# Designing a minibinder against a diguanylate cyclase

How can a small protein grip a surface where greasy side chains lie among charged ones? This site on a diguanylate cyclase from Pseudoalteromonas espejiana presents hydrophobic strands bordered by a helix and by polar loops. A binder must cover the nonpolar surface without stranding polar groups that would otherwise pair with water.

Target sequence: MECGDDLAIILIDIDHFKLFNDRYGHVEGDLCLYNVAQAIACTVSRTEDFVARYGGEEFVVLLPQTDKQGALFIAEHIQKAIEELQIPHADSFTGYLTLSMGINAINKDVECAQKDFIKAADSALYYSKRQGRNCLALS

Starting binder, 67 residues: MTEEERKKLLELYKEVAKKYGKELDADFLEDFIDNFPVPEEYIDDGVRIALAIQAFENGEDPSKYLN

Predicted structure:
Amino acid sequence: MECGDDLAIILIDIDHFKLFNDRYGHVEGDLCLYNVAQAIACTVSRTEDFVARYGGEEFVVLLPQTDKQGALFIAEHIQKAIEELQIPHADSFTGYLTLSMGINAINKDVECAQKDFIKAADSALYYSKRQGRNCLALS
Amino acid sequence: MTEEERKKLLELYKEVAKKYGKELDADFLEDFIDNFPVPEEYIDDGVRIALAIQAFENGEDPSKYLN
Repeated sequence: MECGDDLAIILIDIDHFKLFNDRYGHVEGDLCLYNVAQAIACTVSRTEDFVARYGGEEFVVLLPQTDKQGALFIAEHIQKAIEELQIPHADSFTGYLTLSMGINAINKDVECAQKDFIKAADSALYYSKRQGRNCLALS
Repeated sequence: MTEEERKKLLELYKEVAKKYGKELDADFLEDFIDNFPVPEEYIDDGVRIALAIQAFENGEDPSKYLN
């Protein structure tokens, strides 16, 4: 098994972040974004891993040398890290801030068009939101 | 995204990629931008992701662009 031939991506959205800002204000929203970003970065700690924001409440994690199962493990740990922050969100079903995530991974030995790599993760993220949010989905 | 915004973003990606000493393949980049448009304020991170994915496809180490 050659995990070195794998690349994984996790696309992340903060659930109901617009409602969060509407209720708590943008200063509290900015603090929330900072705390979420820090929690993700602490969970994804290998030097070759990459964490970035690509939107107002959207994050991307790129994981070299990581297959689908490894990416799922990381995503589950991100979810747990956010749960442990216990950020109150009165308009969330759980009463706390949650994330939705979409995961994909590719291998050099599998025929897969480059464009499908990110699109599959985005489709998985969309699916997790339609399933009720506060979850993750594999493509 | 308008066609004009798309062309501007394509040119910006190509220009920023020069900082990393690498060219982004035109067909790959067009597809990347269409599927993962990143606001201009995050352009450097977007370029790094694009370069990493391209490197992976070419059998190169993607982490080279992610540090």

All structures here are computed, and every gain or loss in binding is a prediction that no experiment has checked.

Each trial mutates the binder and is compared with the current lead, the best design up to that point. The starting binder is the first lead.

## Trial 1: P39Q and L66I

What do P39Q in a loop and L66I in helix 4 do?

Result: The pair comes out behind in the prediction and is dropped. L66 lies against target F50, L62 and P64, whereas I66 reaches only F50. Q39, like the proline, merely grazes the target. The lost hydrophobic coverage is a plausible cause, though neither mutation is tested alone.

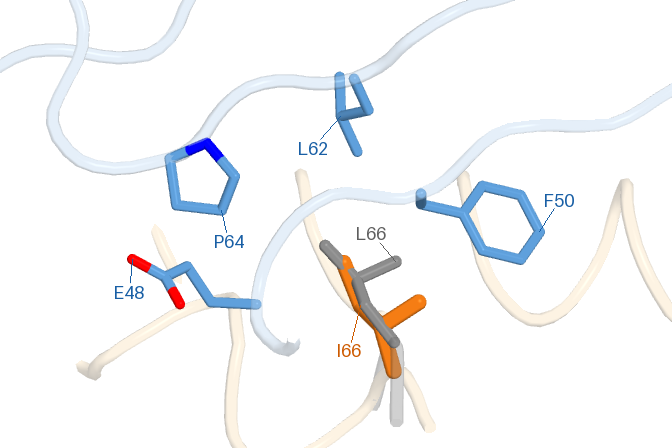
L66I is shown near target F50, L62 and P64, with the old side chain gray, the new one orange and target residues blue. These views use one predicted model apiece and draw its polar contacts as dashes; the text goes by what most predictions agree on, which may be fewer bonds.

## Trial 2: Y42E and I49V

How does the binder respond to Y42E in a loop and I49V in helix 3?

Result: Predicted affinity falls sharply, so both are discarded. Y42 hydrogen-bonds to target R53 and covers R53, Y54 and G55. E42 hardly reaches R53, despite its opposite charge. V49 still meets target F50, which makes the missing ring the likelier, but unproven, cause.

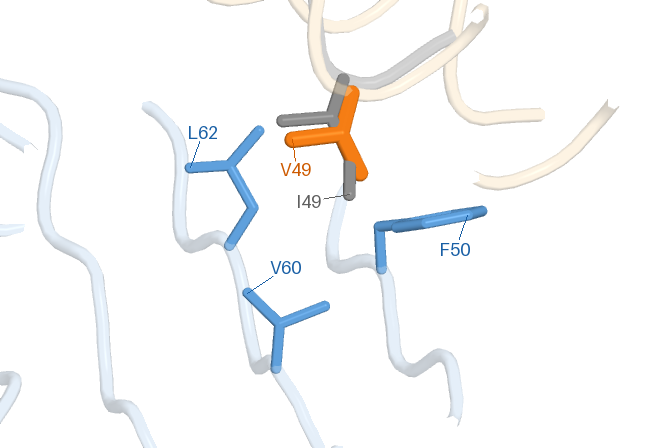
I49V is shown with target F50, V60 and L62.

## Trial 3: I49R

What happens when I49R puts a charge in helix 3?

Result: The mutation is predicted to be strongly deleterious and is rejected. I49 rests on target F50, while the arginine variant has no reliable bound arrangement. Burying a long, charged side chain against hydrophobic strands is probably costly.

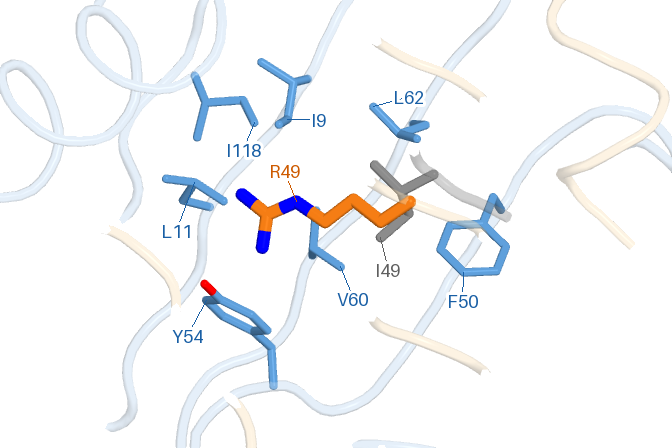
I49R is shown among target L11, F50, V60 and L62.

## Trial 4: E57A

What follows when E57A shortens a side chain in helix 3?

Result: This is expected to hurt badly, and E57 stays. The glutamate lies against target Q114, and with alanine the binder cannot be placed confidently. The loss of that contact alone does not readily explain so large an effect.

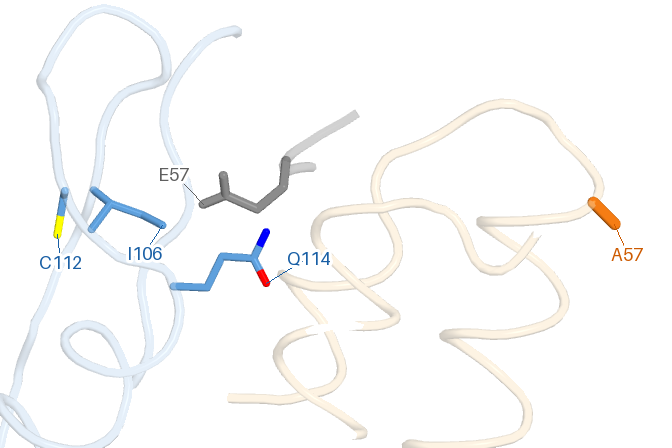
E57A, overlaid on the earlier design's pose, is shown near target C112 and Q114.

## Trial 5: N35Q

What does the extra methylene of N35Q do in helix 2?

Result: Predicted affinity rises, and this variant becomes the current lead. N35 only brushes target K115, I118 and K119. Q35 settles against them and hydrogen-bonds to their backbone. The added length apparently brings the amide within reach of the target helix.

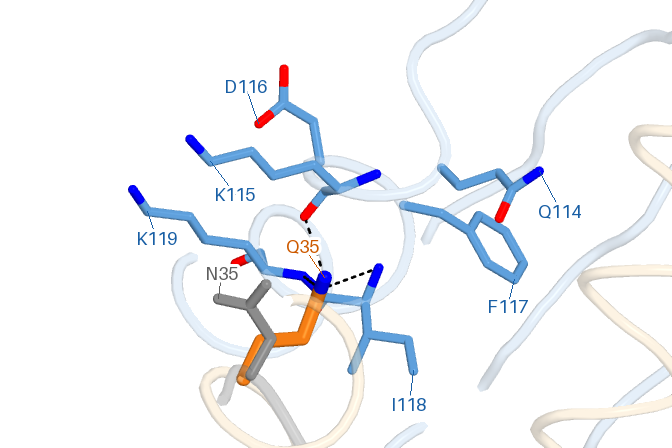
N35Q is shown beside target K115, I118 and K119.

## Trial 6: E57N

How does E57N, swapping an acid for a shorter amide, fare?

Result: The mutation is predicted to be neutral and is not adopted here. N57 meets target Q114 as E57 does. Since alanine fares so poorly, the position may need some reach or polarity, but apparently not a negative charge.

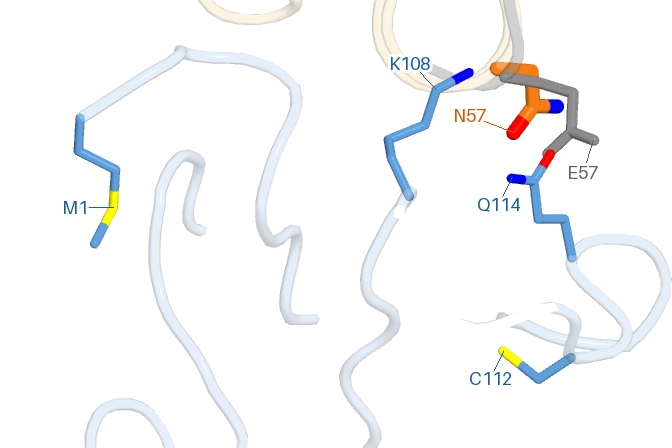
E57N is shown with target K108, C112 and Q114.

## Trial 7: Y42F

What is the effect of Y42F, which removes a hydroxyl?

Result: The variant comes out far behind in the prediction and is set aside. Tyrosine hydrogen-bonds to target R53 and lies along the Y54–G55 loop, but phenylalanine yields no dependable model of the complex. A wholly nonpolar ring may be a poor match for this polar edge.

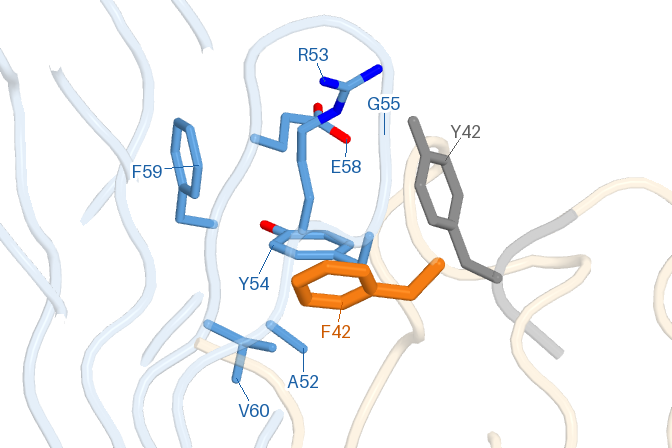
Y42F, overlaid on the earlier design's pose, is shown near target R53, Y54 and G55.

## Trial 8: F32L and I49H

What do F32L in helix 2 and I49H in helix 3 do together?

Result: The pair is predicted to be highly deleterious, and neither is kept. In the current lead, F32 touches target I118, and I49 touches F50 and V60. The variant's placement is uncertain. A polar ring on hydrophobic strands could be responsible, as could the smaller side chain at 32.

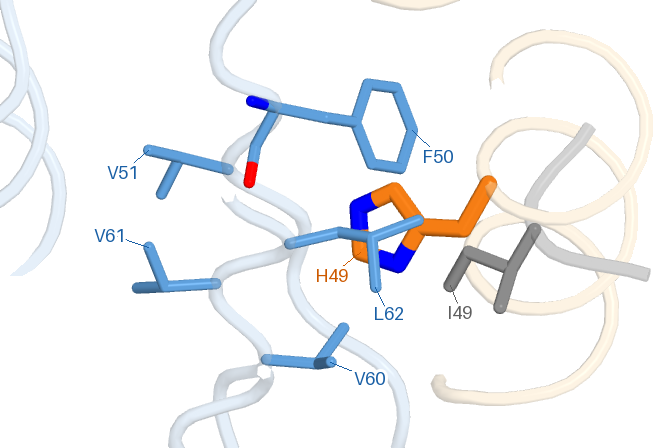
I49H, overlaid on the earlier design's pose, is shown near target F50, V60 and L62.

## Trial 9: Y42A

What happens when Y42A removes the ring altogether?

Result: Predicted affinity falls, and tyrosine stays. A42 scarcely contacts target R53 and leaves Y54 and G55. Elsewhere, binder Q35 loses its hydrogen bond to the target I118 backbone and binder F36 leaves target L11, while binder E57 gains a bond to the target Q114 backbone. The contacts do not explain why alanine costs less than phenylalanine.

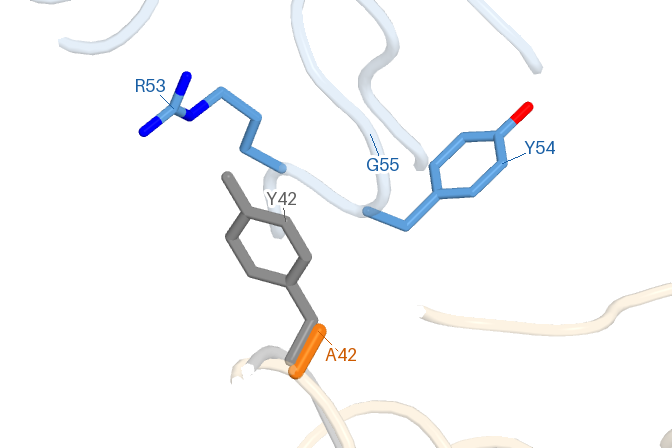
Y42A is shown with target R53, Y54 and G55.

## Trial 10: K22A and E57N

How does E57N fare alongside the loop mutation K22A?

Result: The pair comes out ahead in the prediction and joins N35Q in the current lead. Neither K22 nor A22 steadily touches the target, and N57 keeps the contact with target Q114, so the contacts do not explain the gain. E57N alone is neutral, which points to K22A or to the combination.

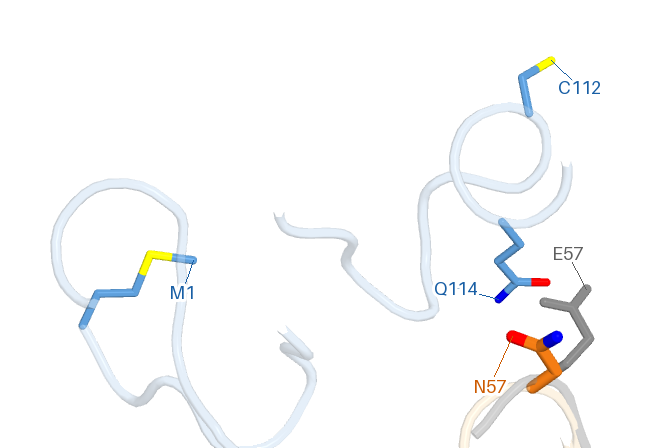
E57N is shown with target M1, C112 and Q114.

## Trial 11: F36G

What does F36G do in the loop after helix 2?

Result: It is expected to hurt severely and is rejected. F36 nestles among target L11, Y54, V60 and I118, whereas G36 offers only a backbone hydrogen bond to Y54. The binder shifts, Y42 losing its packing against target Y54 and G55, and I49 losing target V60. The ring seems to anchor its neighbours too.

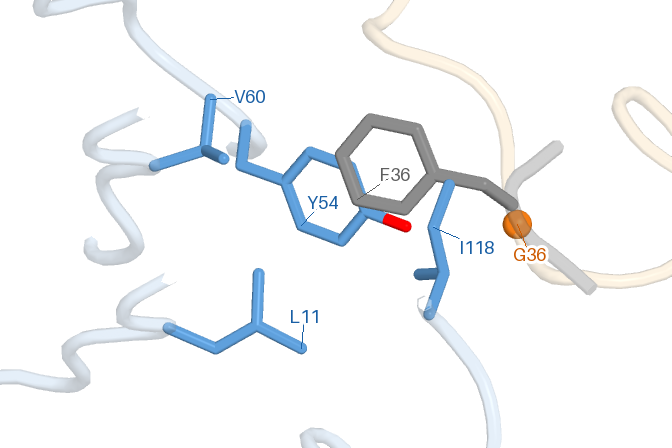
F36G is shown with target L11, Y54, V60 and I118.

## Trial 12: Y42H and N57L

What comes of pairing Y42H with N57L?

Result: The pair is predicted to be deleterious, leaving the current lead unchanged. Y42 here hydrogen-bonds to target R53 and the G55 backbone. H42 bonds to the R53 backbone and still touches Y54, but loses G55. L57 retains target Q114. Histidine's shorter reach may matter, although leucine could contribute.

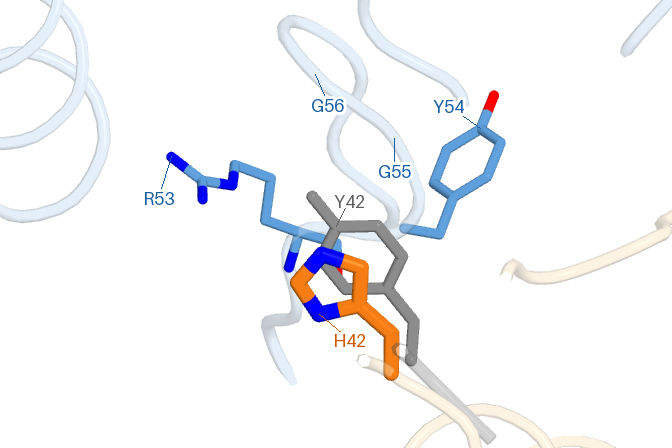
Y42H is shown with target R53, Y54, G55 and G56.

## Trial 13: D45K and F56H

How do D45K and F56H, both in helix 3, affect the binder?

Result: Predicted affinity falls steeply, and both are dropped. K45 touches target F50 and A52, as D45 does. H56 keeps target D6, L7, I106, N107 and K108 but loses D5. With contacts so similar, the cause may be chemical: a reversed charge, a less hydrophobic ring, or both.

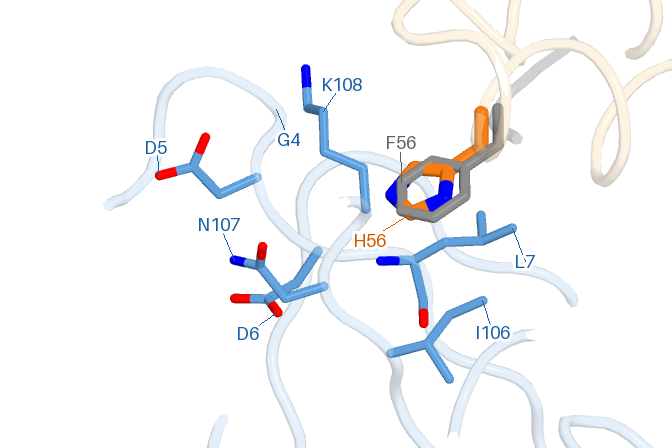
F56H is shown among target D5, D6, L7, I106, N107 and K108.

## Trial 14: P39E and S63K

What do P39E in the loop and S63K in helix 4 change?

Result: The variant finishes about level in the prediction and is not kept. Where P39 skims target Y54, E39 forms a backbone-to-backbone hydrogen bond with it and touches G55, but sits near the like charge of target E58. K63 keeps target E48 and adds P64, which binder P62 loses. These effects may offset one another.

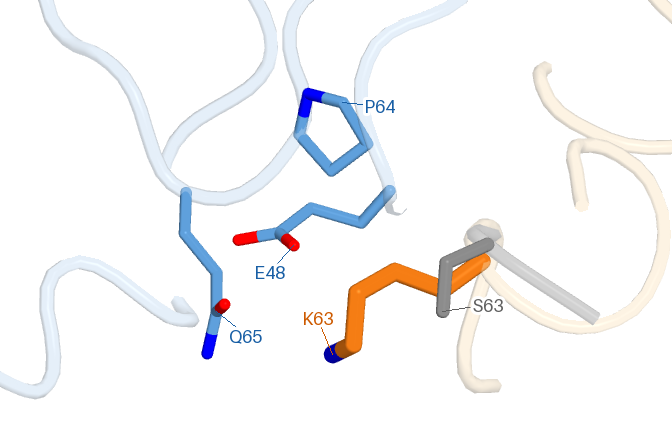
S63K is shown with target E48, P64 and Q65.

## Trial 15: K7E and L10K

What happens when K7E and L10K alter the charges on helix 1?

Result: Predicted affinity holds roughly steady, so the current lead stands. Neither position makes lasting contact with the target before or after, which probably explains the tolerance.

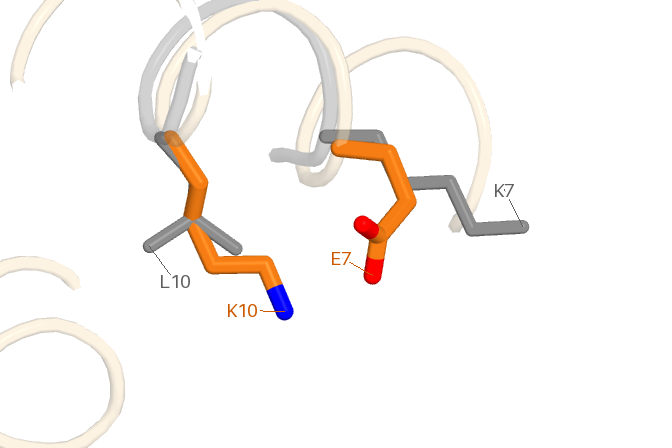
K7E and L10K are shown, with no target residue near enough to draw.

## Trial 16: F36Y

What is the effect of adding a hydroxyl through F36Y?

Result: The mutation comes out far behind in the prediction and is discarded. Y36 keeps target Y54 and I118 but loses L11 and V60, and binder Q35 loses both its packing and its hydrogen bond with I118. The hydroxyl probably keeps the ring from seating in the hydrophobic pocket.

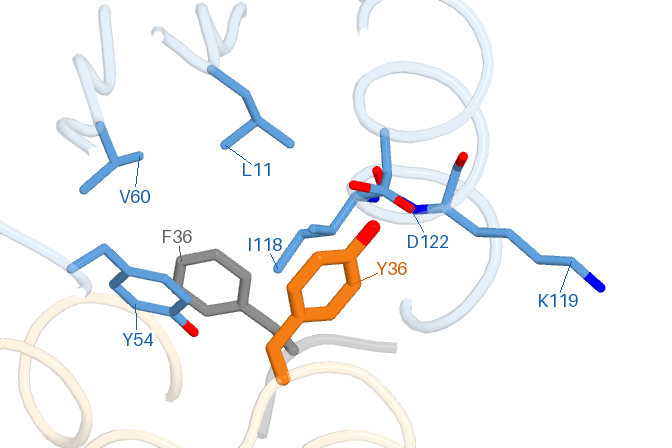
F36Y is shown near target L11, Y54, V60 and I118.

## Trial 17: F36M and Y42W

How do F36M and Y42W behave together?

Result: The pair is predicted to be about neutral and is not adopted. M36 keeps target Y54, V60 and I118 but loses L11, and binder I49 loses target V60. W42 covers target R53, Y54 and G55 without tyrosine's hydrogen bonds. Flexible, nonpolar methionine seems to suit the pocket, and tryptophan's broader ring may make up for the missing bonds.

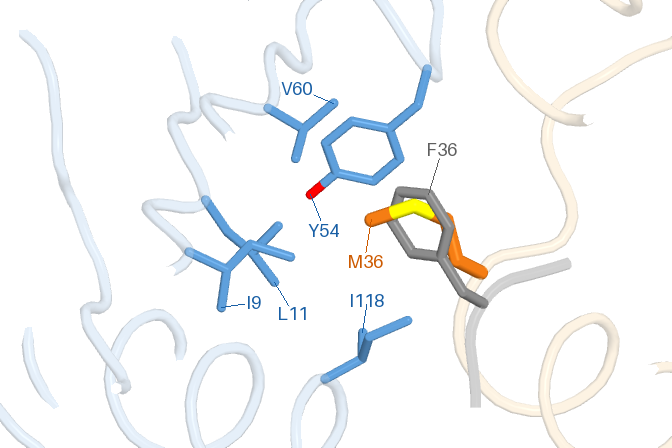
F36M is shown with target L11, Y54, V60 and I118.

## Trial 18: S63K

What does S63K do on its own?

Result: Predicted affinity barely moves, and serine stays. K63 adds target P64 to the existing E48 contact, while binder P62 gives up P64. One contact seems simply to replace another, with no evident reward for placing lysine near a glutamate.

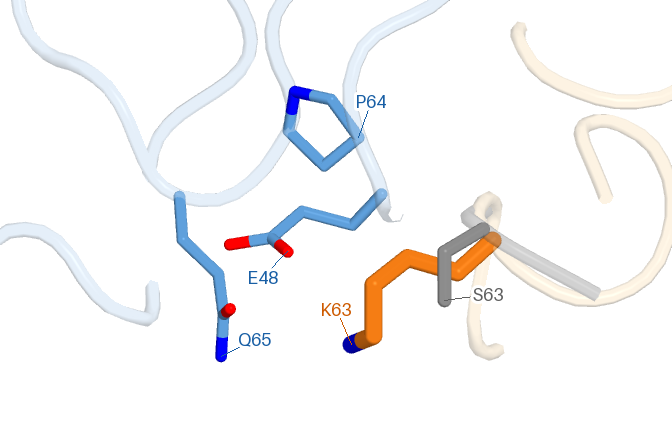
S63K is shown beside target E48, P64 and Q65.

## Trial 19: L10K

What does L10K do by itself in helix 1?

Result: It is expected neither to help nor to hurt, and is not carried forward. Leucine and lysine both lack steady target contacts, so this position appears to contribute little to the interface.

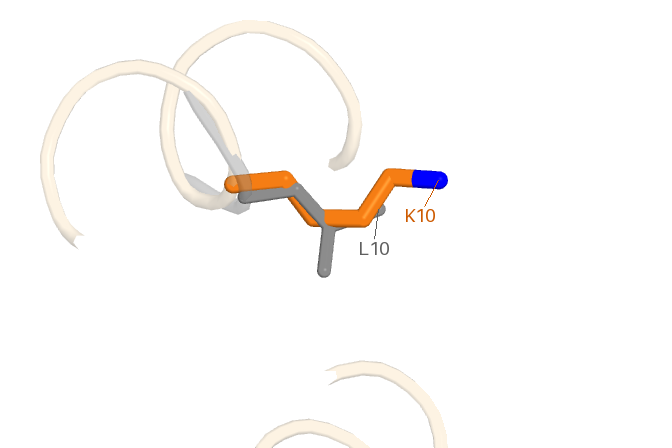
L10K is shown, with no target residue close enough to draw.

## The final design

The best design overall comes from trial 10 and carries K22A, N35Q and E57N. It comes out far ahead of the starting binder in the prediction, and its interface is modelled with confidence.

Final sequence: MTEEERKKLLELYKEVAKKYGAELDADFLEDFIDQFPVPEEYIDDGVRIALAIQAFNNGEDPSKYLN

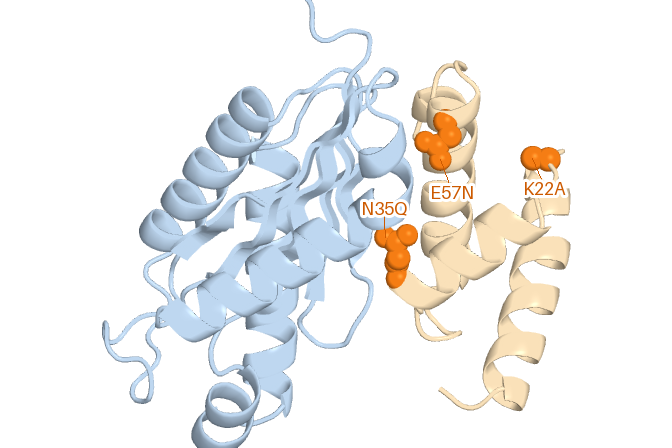
The final complex is shown with the target pale blue, the binder pale orange and the side chains that differ from the start as orange spheres.

## What this target wants from a binder

The predictions favor a hydrophobic centre. Binder position 36 needs a sizeable nonpolar side chain among target L11, Y54, V60 and I118. Phenylalanine serves, and methionine is tolerated alongside Y42W, but glycine and tyrosine are strongly disfavored. Position 49 favors isoleucine against target F50 and V60, and arginine there should be avoided.

At the polar edges, the predictions favor reach and fit. Glutamine at 35 bonds to the target helix where asparagine falls short. Position 42 favors tyrosine along target R53, Y54 and G55. Tryptophan, also large and polar in part, is tolerated with F36M, whereas phenylalanine and alanine are disfavored. Position 57, beside target Q114, accepts glutamate or asparagine, but alanine is best avoided.

Binder F32, D45, F56 and L66 also line the interface and are sensible to keep, though the evidence comes only from paired mutations. A22 belongs to a favored pair for reasons the contacts leave open. Positions 7, 10 and 63 show room for variation, with little predicted gain or loss.